The target was amicyanin from Alphaproteobacteria: MSTTTRRQFLQTSLIGGAAALAATTVGRIAQADGHAQAHTVTIKGFTFQPAQLTINAGDTVTFVNGDGAPHTATATNRSFDTGRLGRGASATLQFGAAGRYDYFCEIHPRMKGVLTVV

The starting binder was a nanobody, numbered sequentially along its chain: EVQLVESGGGLVQPGGSLTLSCAASGFTFSDYSVAWYRQAPGKKRELVAYINFEEDAYYMKSVKGRFTISRDNAKNSVYLQMNSLRAEDTAVYYCAAKEIDQRKFYWGQGTLVTVSS

All structures and binding effects described here were computed rather than measured.

The first round considered D to I at position 56, in the binder's CDR2, which was predicted to worsen binding. D56 had rested against target P109, whereas the variant could not be placed on the target with confidence. A branched hydrophobic side chain was apparently a poor replacement, even beside a proline. The starting design remained the template, the best design so far and the basis for the next substitution.

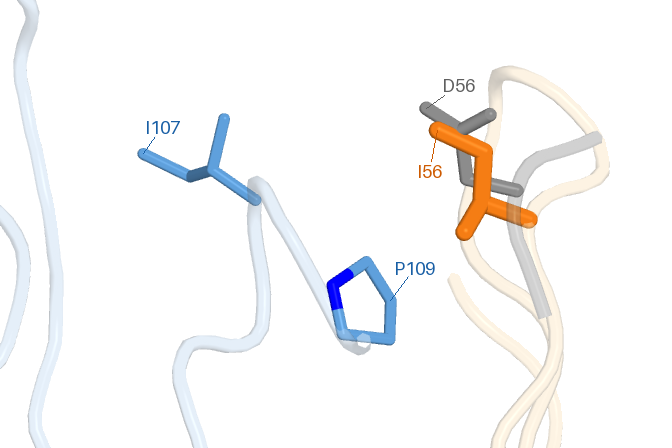
D to I at binder position 56 is shown with the old side chain in gray, the new one in orange, and target I107 and P109 in blue. Each close-up shows one of several predicted models, with close polar atoms joined by dashes; the text goes by what most predictions agree on, which may be fewer bonds.

In round 2, the binder bearing N to V at position 52, in CDR2, underperformed the template in the predictions. N52 had formed a hydrogen bond to the backbone of target I107. The valine side chain cannot make such a bond, which may explain why no reliable pose emerged.

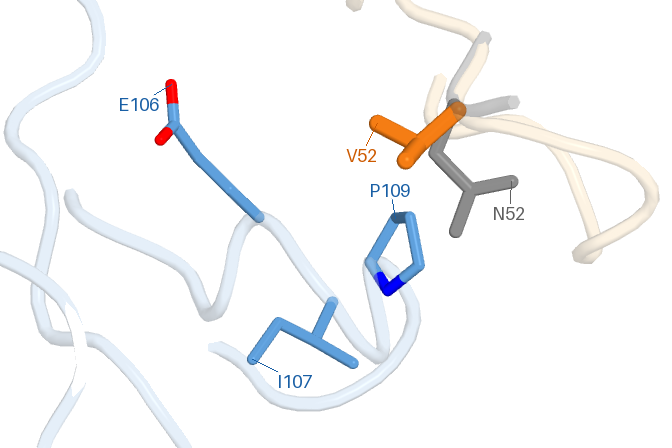
N to V at position 52 is overlaid on the template's pose beside target E106, I107 and P109.

The variant of round 3, D to S at position 101 in CDR3, was expected to bind less tightly than the template. D101 had formed a salt bridge with target R84, and with uncharged serine the binder's placement became uncertain. The result did not establish whether the charge itself was needed.

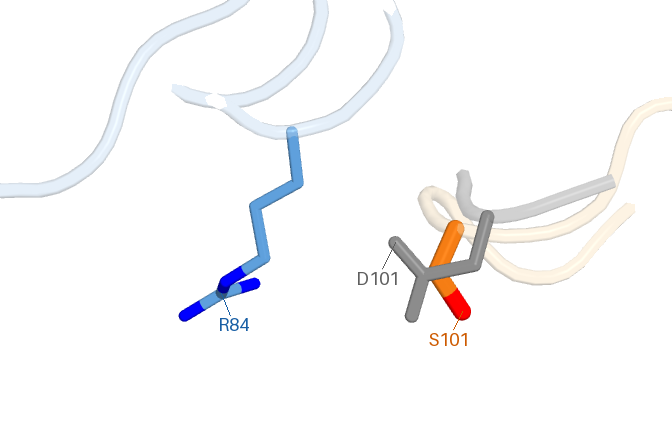
D to S at position 101 is shown with target R84.

In round 4, the variant with Y to H at position 50, in CDR2, was modelled as roughly equivalent to the template. Like tyrosine, histidine lay against target F104 and E106 and hydrogen-bonded to the E106 backbone. Its contact with target P109 was lost, while binder R103 gained a hydrogen bond to the backbone of target T82. A smaller polar ring thus seemed to cover most of tyrosine's role, but the substitution was not carried forward.

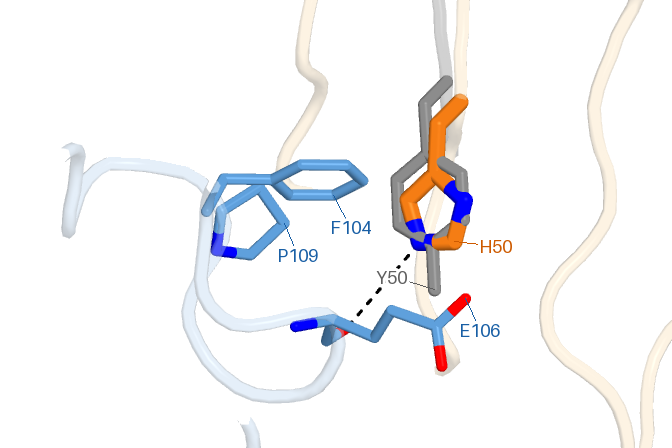
Y to H at position 50 is shown with target F104, E106 and P109.

Applied to the template in round 5, A to T at position 57, in CDR2, strongly favored predicted binding. Alanine had only grazed target P109 and R110, and threonine grazed P109 alone. Nearby, however, binder N52 gained a hydrogen bond to the backbone of target E106. Threonine favors extended backbone conformations and may have helped by adjusting the shape of CDR2. This variant became the template.

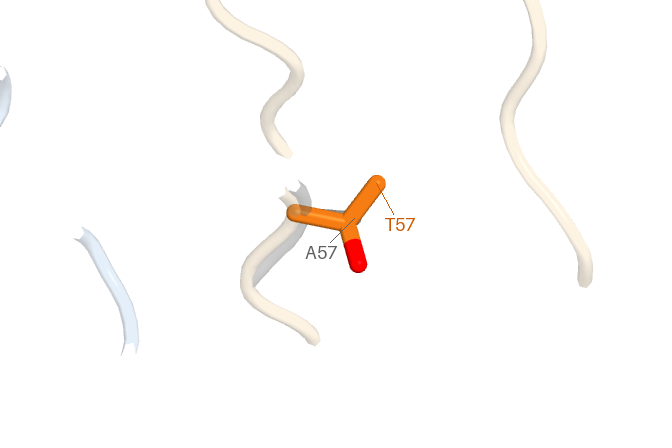
A to T at position 57 is shown with the earlier binder overlaid on the variant's pose.

In round 6, computed affinity following I to N at position 100, in CDR3, turned out lower. I100 had packed against target E106 and I107, but asparagine found no lasting contact, suggesting that a small polar group could not replace that nonpolar surface. The binder shifted, and its W107 lost contact with target R78. A new salt bridge between binder R103 and target D81 did not make up the difference.

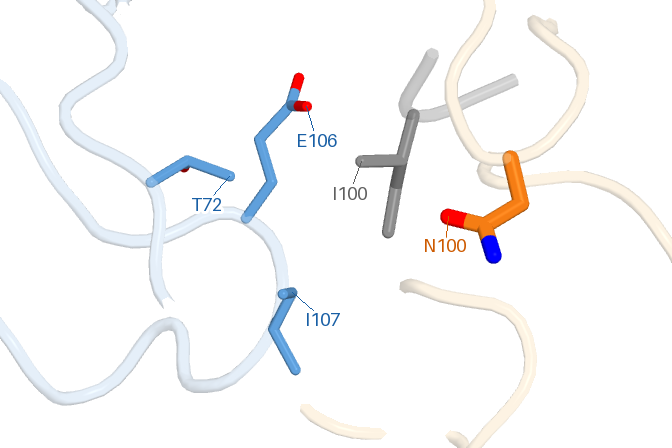
I to N at position 100 is shown with target T72, E106 and I107.

Round 7 considered Y to T at position 32, in CDR1, which was predicted to weaken binding. Neither residue touched the target consistently, yet binder W107 again came away from target R78. The effect was presumably indirect, since the contacts at position 32 did not explain it.

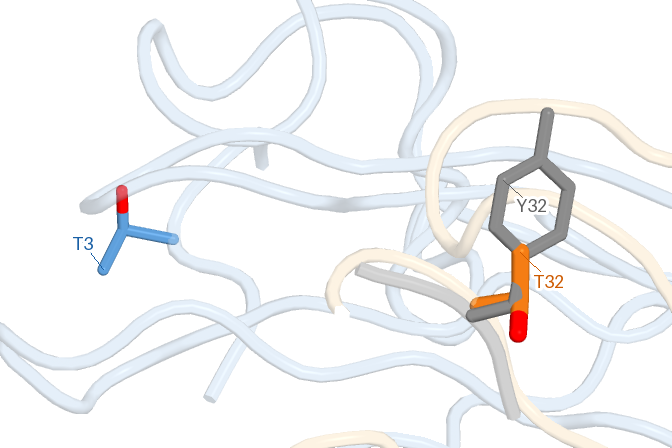
Y to T at position 32 is shown with target T3.

In round 8, the binder bearing I to H at position 100 fell far short of the template in predicted binding. Histidine kept none of isoleucine's packing against target E106 and I107, the pose moved, and binder W107 lost its contact with target R78. A flat, polar ring appeared ill suited to this spot.

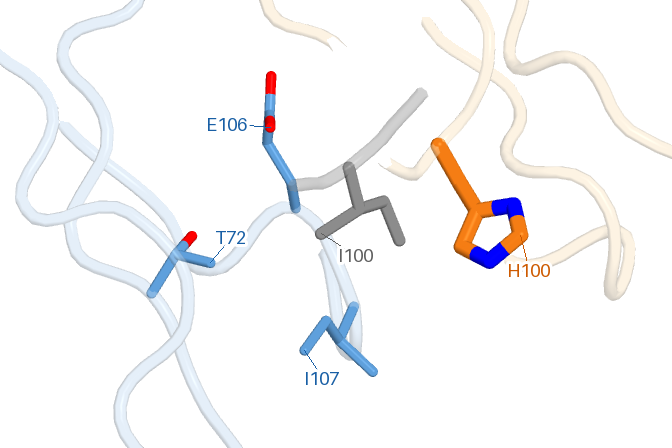
I to H at position 100 is shown with target T72, E106 and I107.

The variant of round 9, D to G at position 101, was expected to bind more tightly than the template. In this template D101 only brushed target R84, so the salt bridge of the starting design was no longer there to lose. Glycine made light contact with target G83, R84 and E106. Its backbone freedom may have let CDR3 settle in a way that serine had not, although the two were tried on different templates. The substitution was carried forward alongside T57.

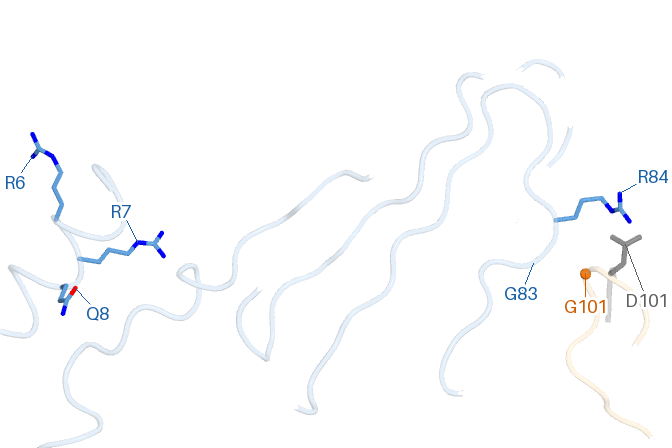
D to G at position 101 is shown with target R6, R7, Q8, G83 and R84.

In round 10, the variant with I to Y at position 100 was modelled as a severely compromised binder. Isoleucine had fitted against target E106 and I107, but tyrosine yielded no dependable pose, possibly because its ring was too bulky for the space.

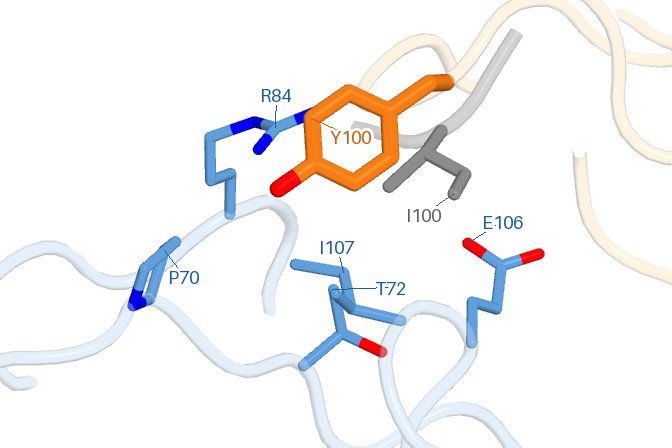
I to Y at position 100 is overlaid on the template's pose beside target P70, T72, R84, E106 and I107.

Applied in round 11, V to M at position 34, in CDR1, favored predicted binding. Neither side chain made steady contact with the target, so the interface offered no explanation. This position usually points into the nanobody core, where methionine may have given the loops better support. M34 joined T57 and G101 in the template.

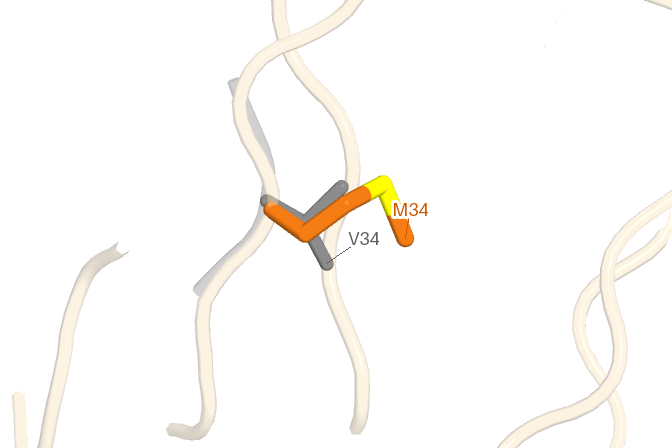
V to M at position 34 is shown with no target residue close enough to be drawn.

In round 12, computed affinity following N to H at position 52 turned out much lower. N52 had hydrogen-bonded to the backbone of both target E106 and I107. Histidine kept the bond to E106 and leaned against that residue, but lost the bond to I107. The binder also moved: its Y37 left target R78, its L47 exchanged target T76 for R78, and its Y50 gained contacts with both. The larger ring probably could not match the hydrogen-bonding geometry of the amide.

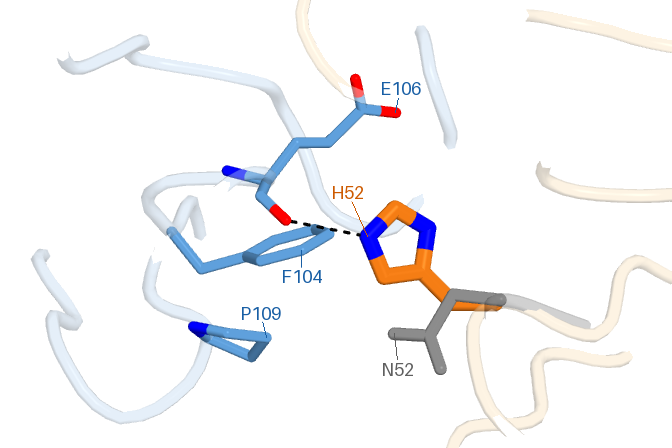
N to H at position 52 is shown in the variant's pose, with the earlier binder overlaid, beside target F104, E106 and P109.

Round 13 considered R to N at position 103, in CDR3, which was predicted to worsen binding. Arginine had no consistent partner on the target, and asparagine only skimmed target R78. These contacts did not account for the decline.

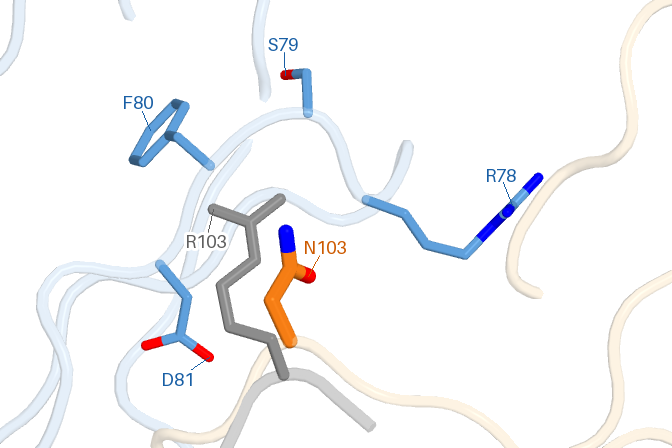
R to N at position 103 is shown with target R78, S79, F80 and D81.

In round 14, the binder bearing Y to I at position 50 was predicted to underperform the template by a wide margin. Y50 had lain across target F104, E106 and P109 and hydrogen-bonded to the E106 backbone, whereas the variant had no well-defined pose. Since histidine had been tolerated, the position appeared to need a ring, a hydrogen-bonding group or both, and isoleucine has neither.

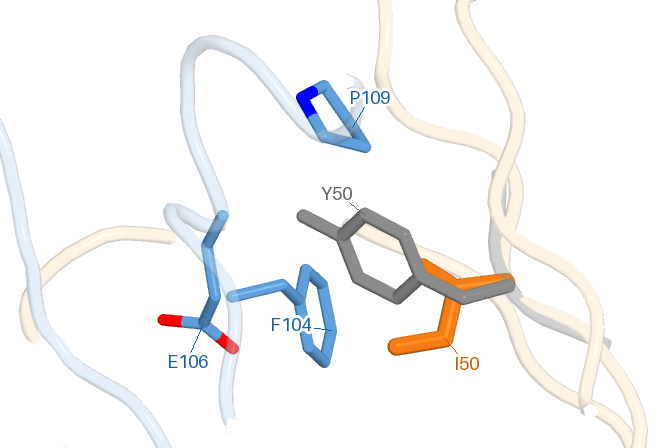
Y to I at position 50 is overlaid on the template's pose beside target F104, E106 and P109.

The variant of round 15, I to P at position 100, was expected to bind far less tightly than the template. No trustworthy pose was obtained. Proline lacks the reach that had brought isoleucine against target E106 and I107, and its constrained backbone may also have distorted CDR3.

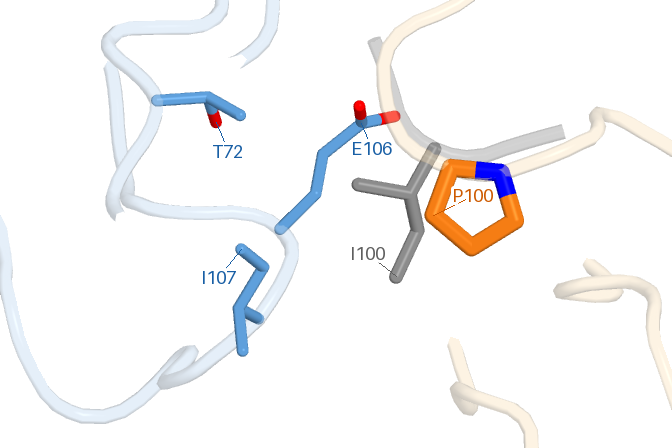
I to P at position 100 is overlaid on the template's pose beside target T72, E106 and I107.

In round 16, the variant with I to M at position 100 behaved in the predictions as a much poorer binder. Methionine still packed against target I107 but no longer against E106. Hydrophobicity alone therefore seemed insufficient. Taken with asparagine, histidine, tyrosine and proline, this result suggested that the site favored the compact, branched shape of isoleucine.

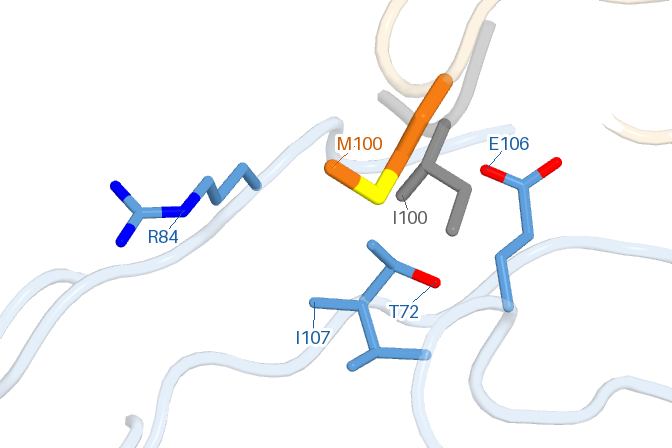
I to M at position 100 is shown with target T72, R84, E106 and I107.

Applied in round 17, D to Y at position 56 strongly disfavored predicted binding. Aspartate had sat against target P109, while tyrosine left the binder's placement unresolved. Both tyrosine and isoleucine added bulk and removed a negative charge, so either change could have been responsible.

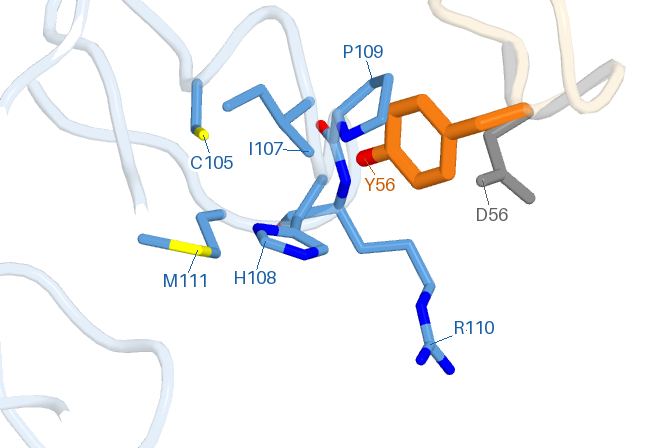
D to Y at position 56 is overlaid on the template's pose beside target I107, H108, P109 and R110.

The best design overall combined V to M at position 34, A to T at position 57 and D to G at position 101. It was predicted to bind far better than the starting nanobody, and its interface was modelled with confidence.

Its sequence was: EVQLVESGGGLVQPGGSLTLSCAASGFTFSDYSMAWYRQAPGKKRELVAYINFEEDTYYMKSVKGRFTISRDNAKNSVYLQMNSLRAEDTAVYYCAAKEIGQRKFYWGQGTLVTVSS

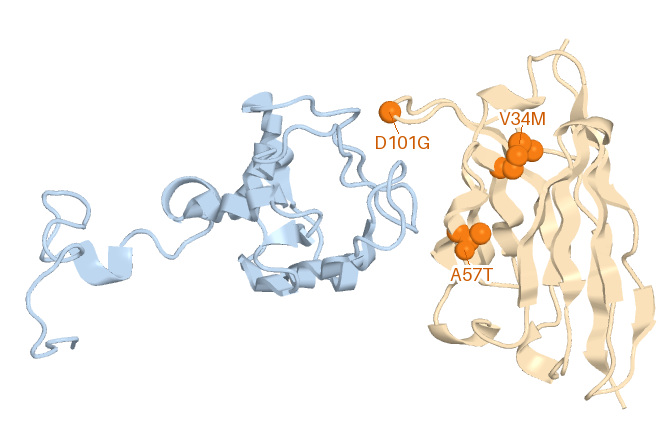
The whole complex is shown with the target in pale blue, the binder in pale orange and the side chains that differ from the start as orange spheres.

Overall, the predictions favored a binder that engaged the target from F104 to P109 through close packing and backbone hydrogen bonds. This called for a polar aromatic ring at binder position 50, asparagine at 52 to reach the backbone of target E106 and I107, a small acidic side chain at 56 beside target P109, and isoleucine at 100. Glycine was preferred at 101, where in the best design its backbone hydrogen-bonded to target E106. Binder T57 and M34 appeared to help indirectly, and Y32 and R103 were better retained despite their lack of steady contacts.

Around this center, binder K98 formed salt bridges with target D81 and E106, binder L47 and Y58 covered target T76 and F104, and the binder's aromatic Y37, F105 and W107 packed against target R78. None of these positions was varied, so their importance was inferred from contacts alone. The predictions argued against larger hydrophobic residues at position 56, an aliphatic residue at 50, loss of the amide at 52, serine at 101 and every replacement tried for I100.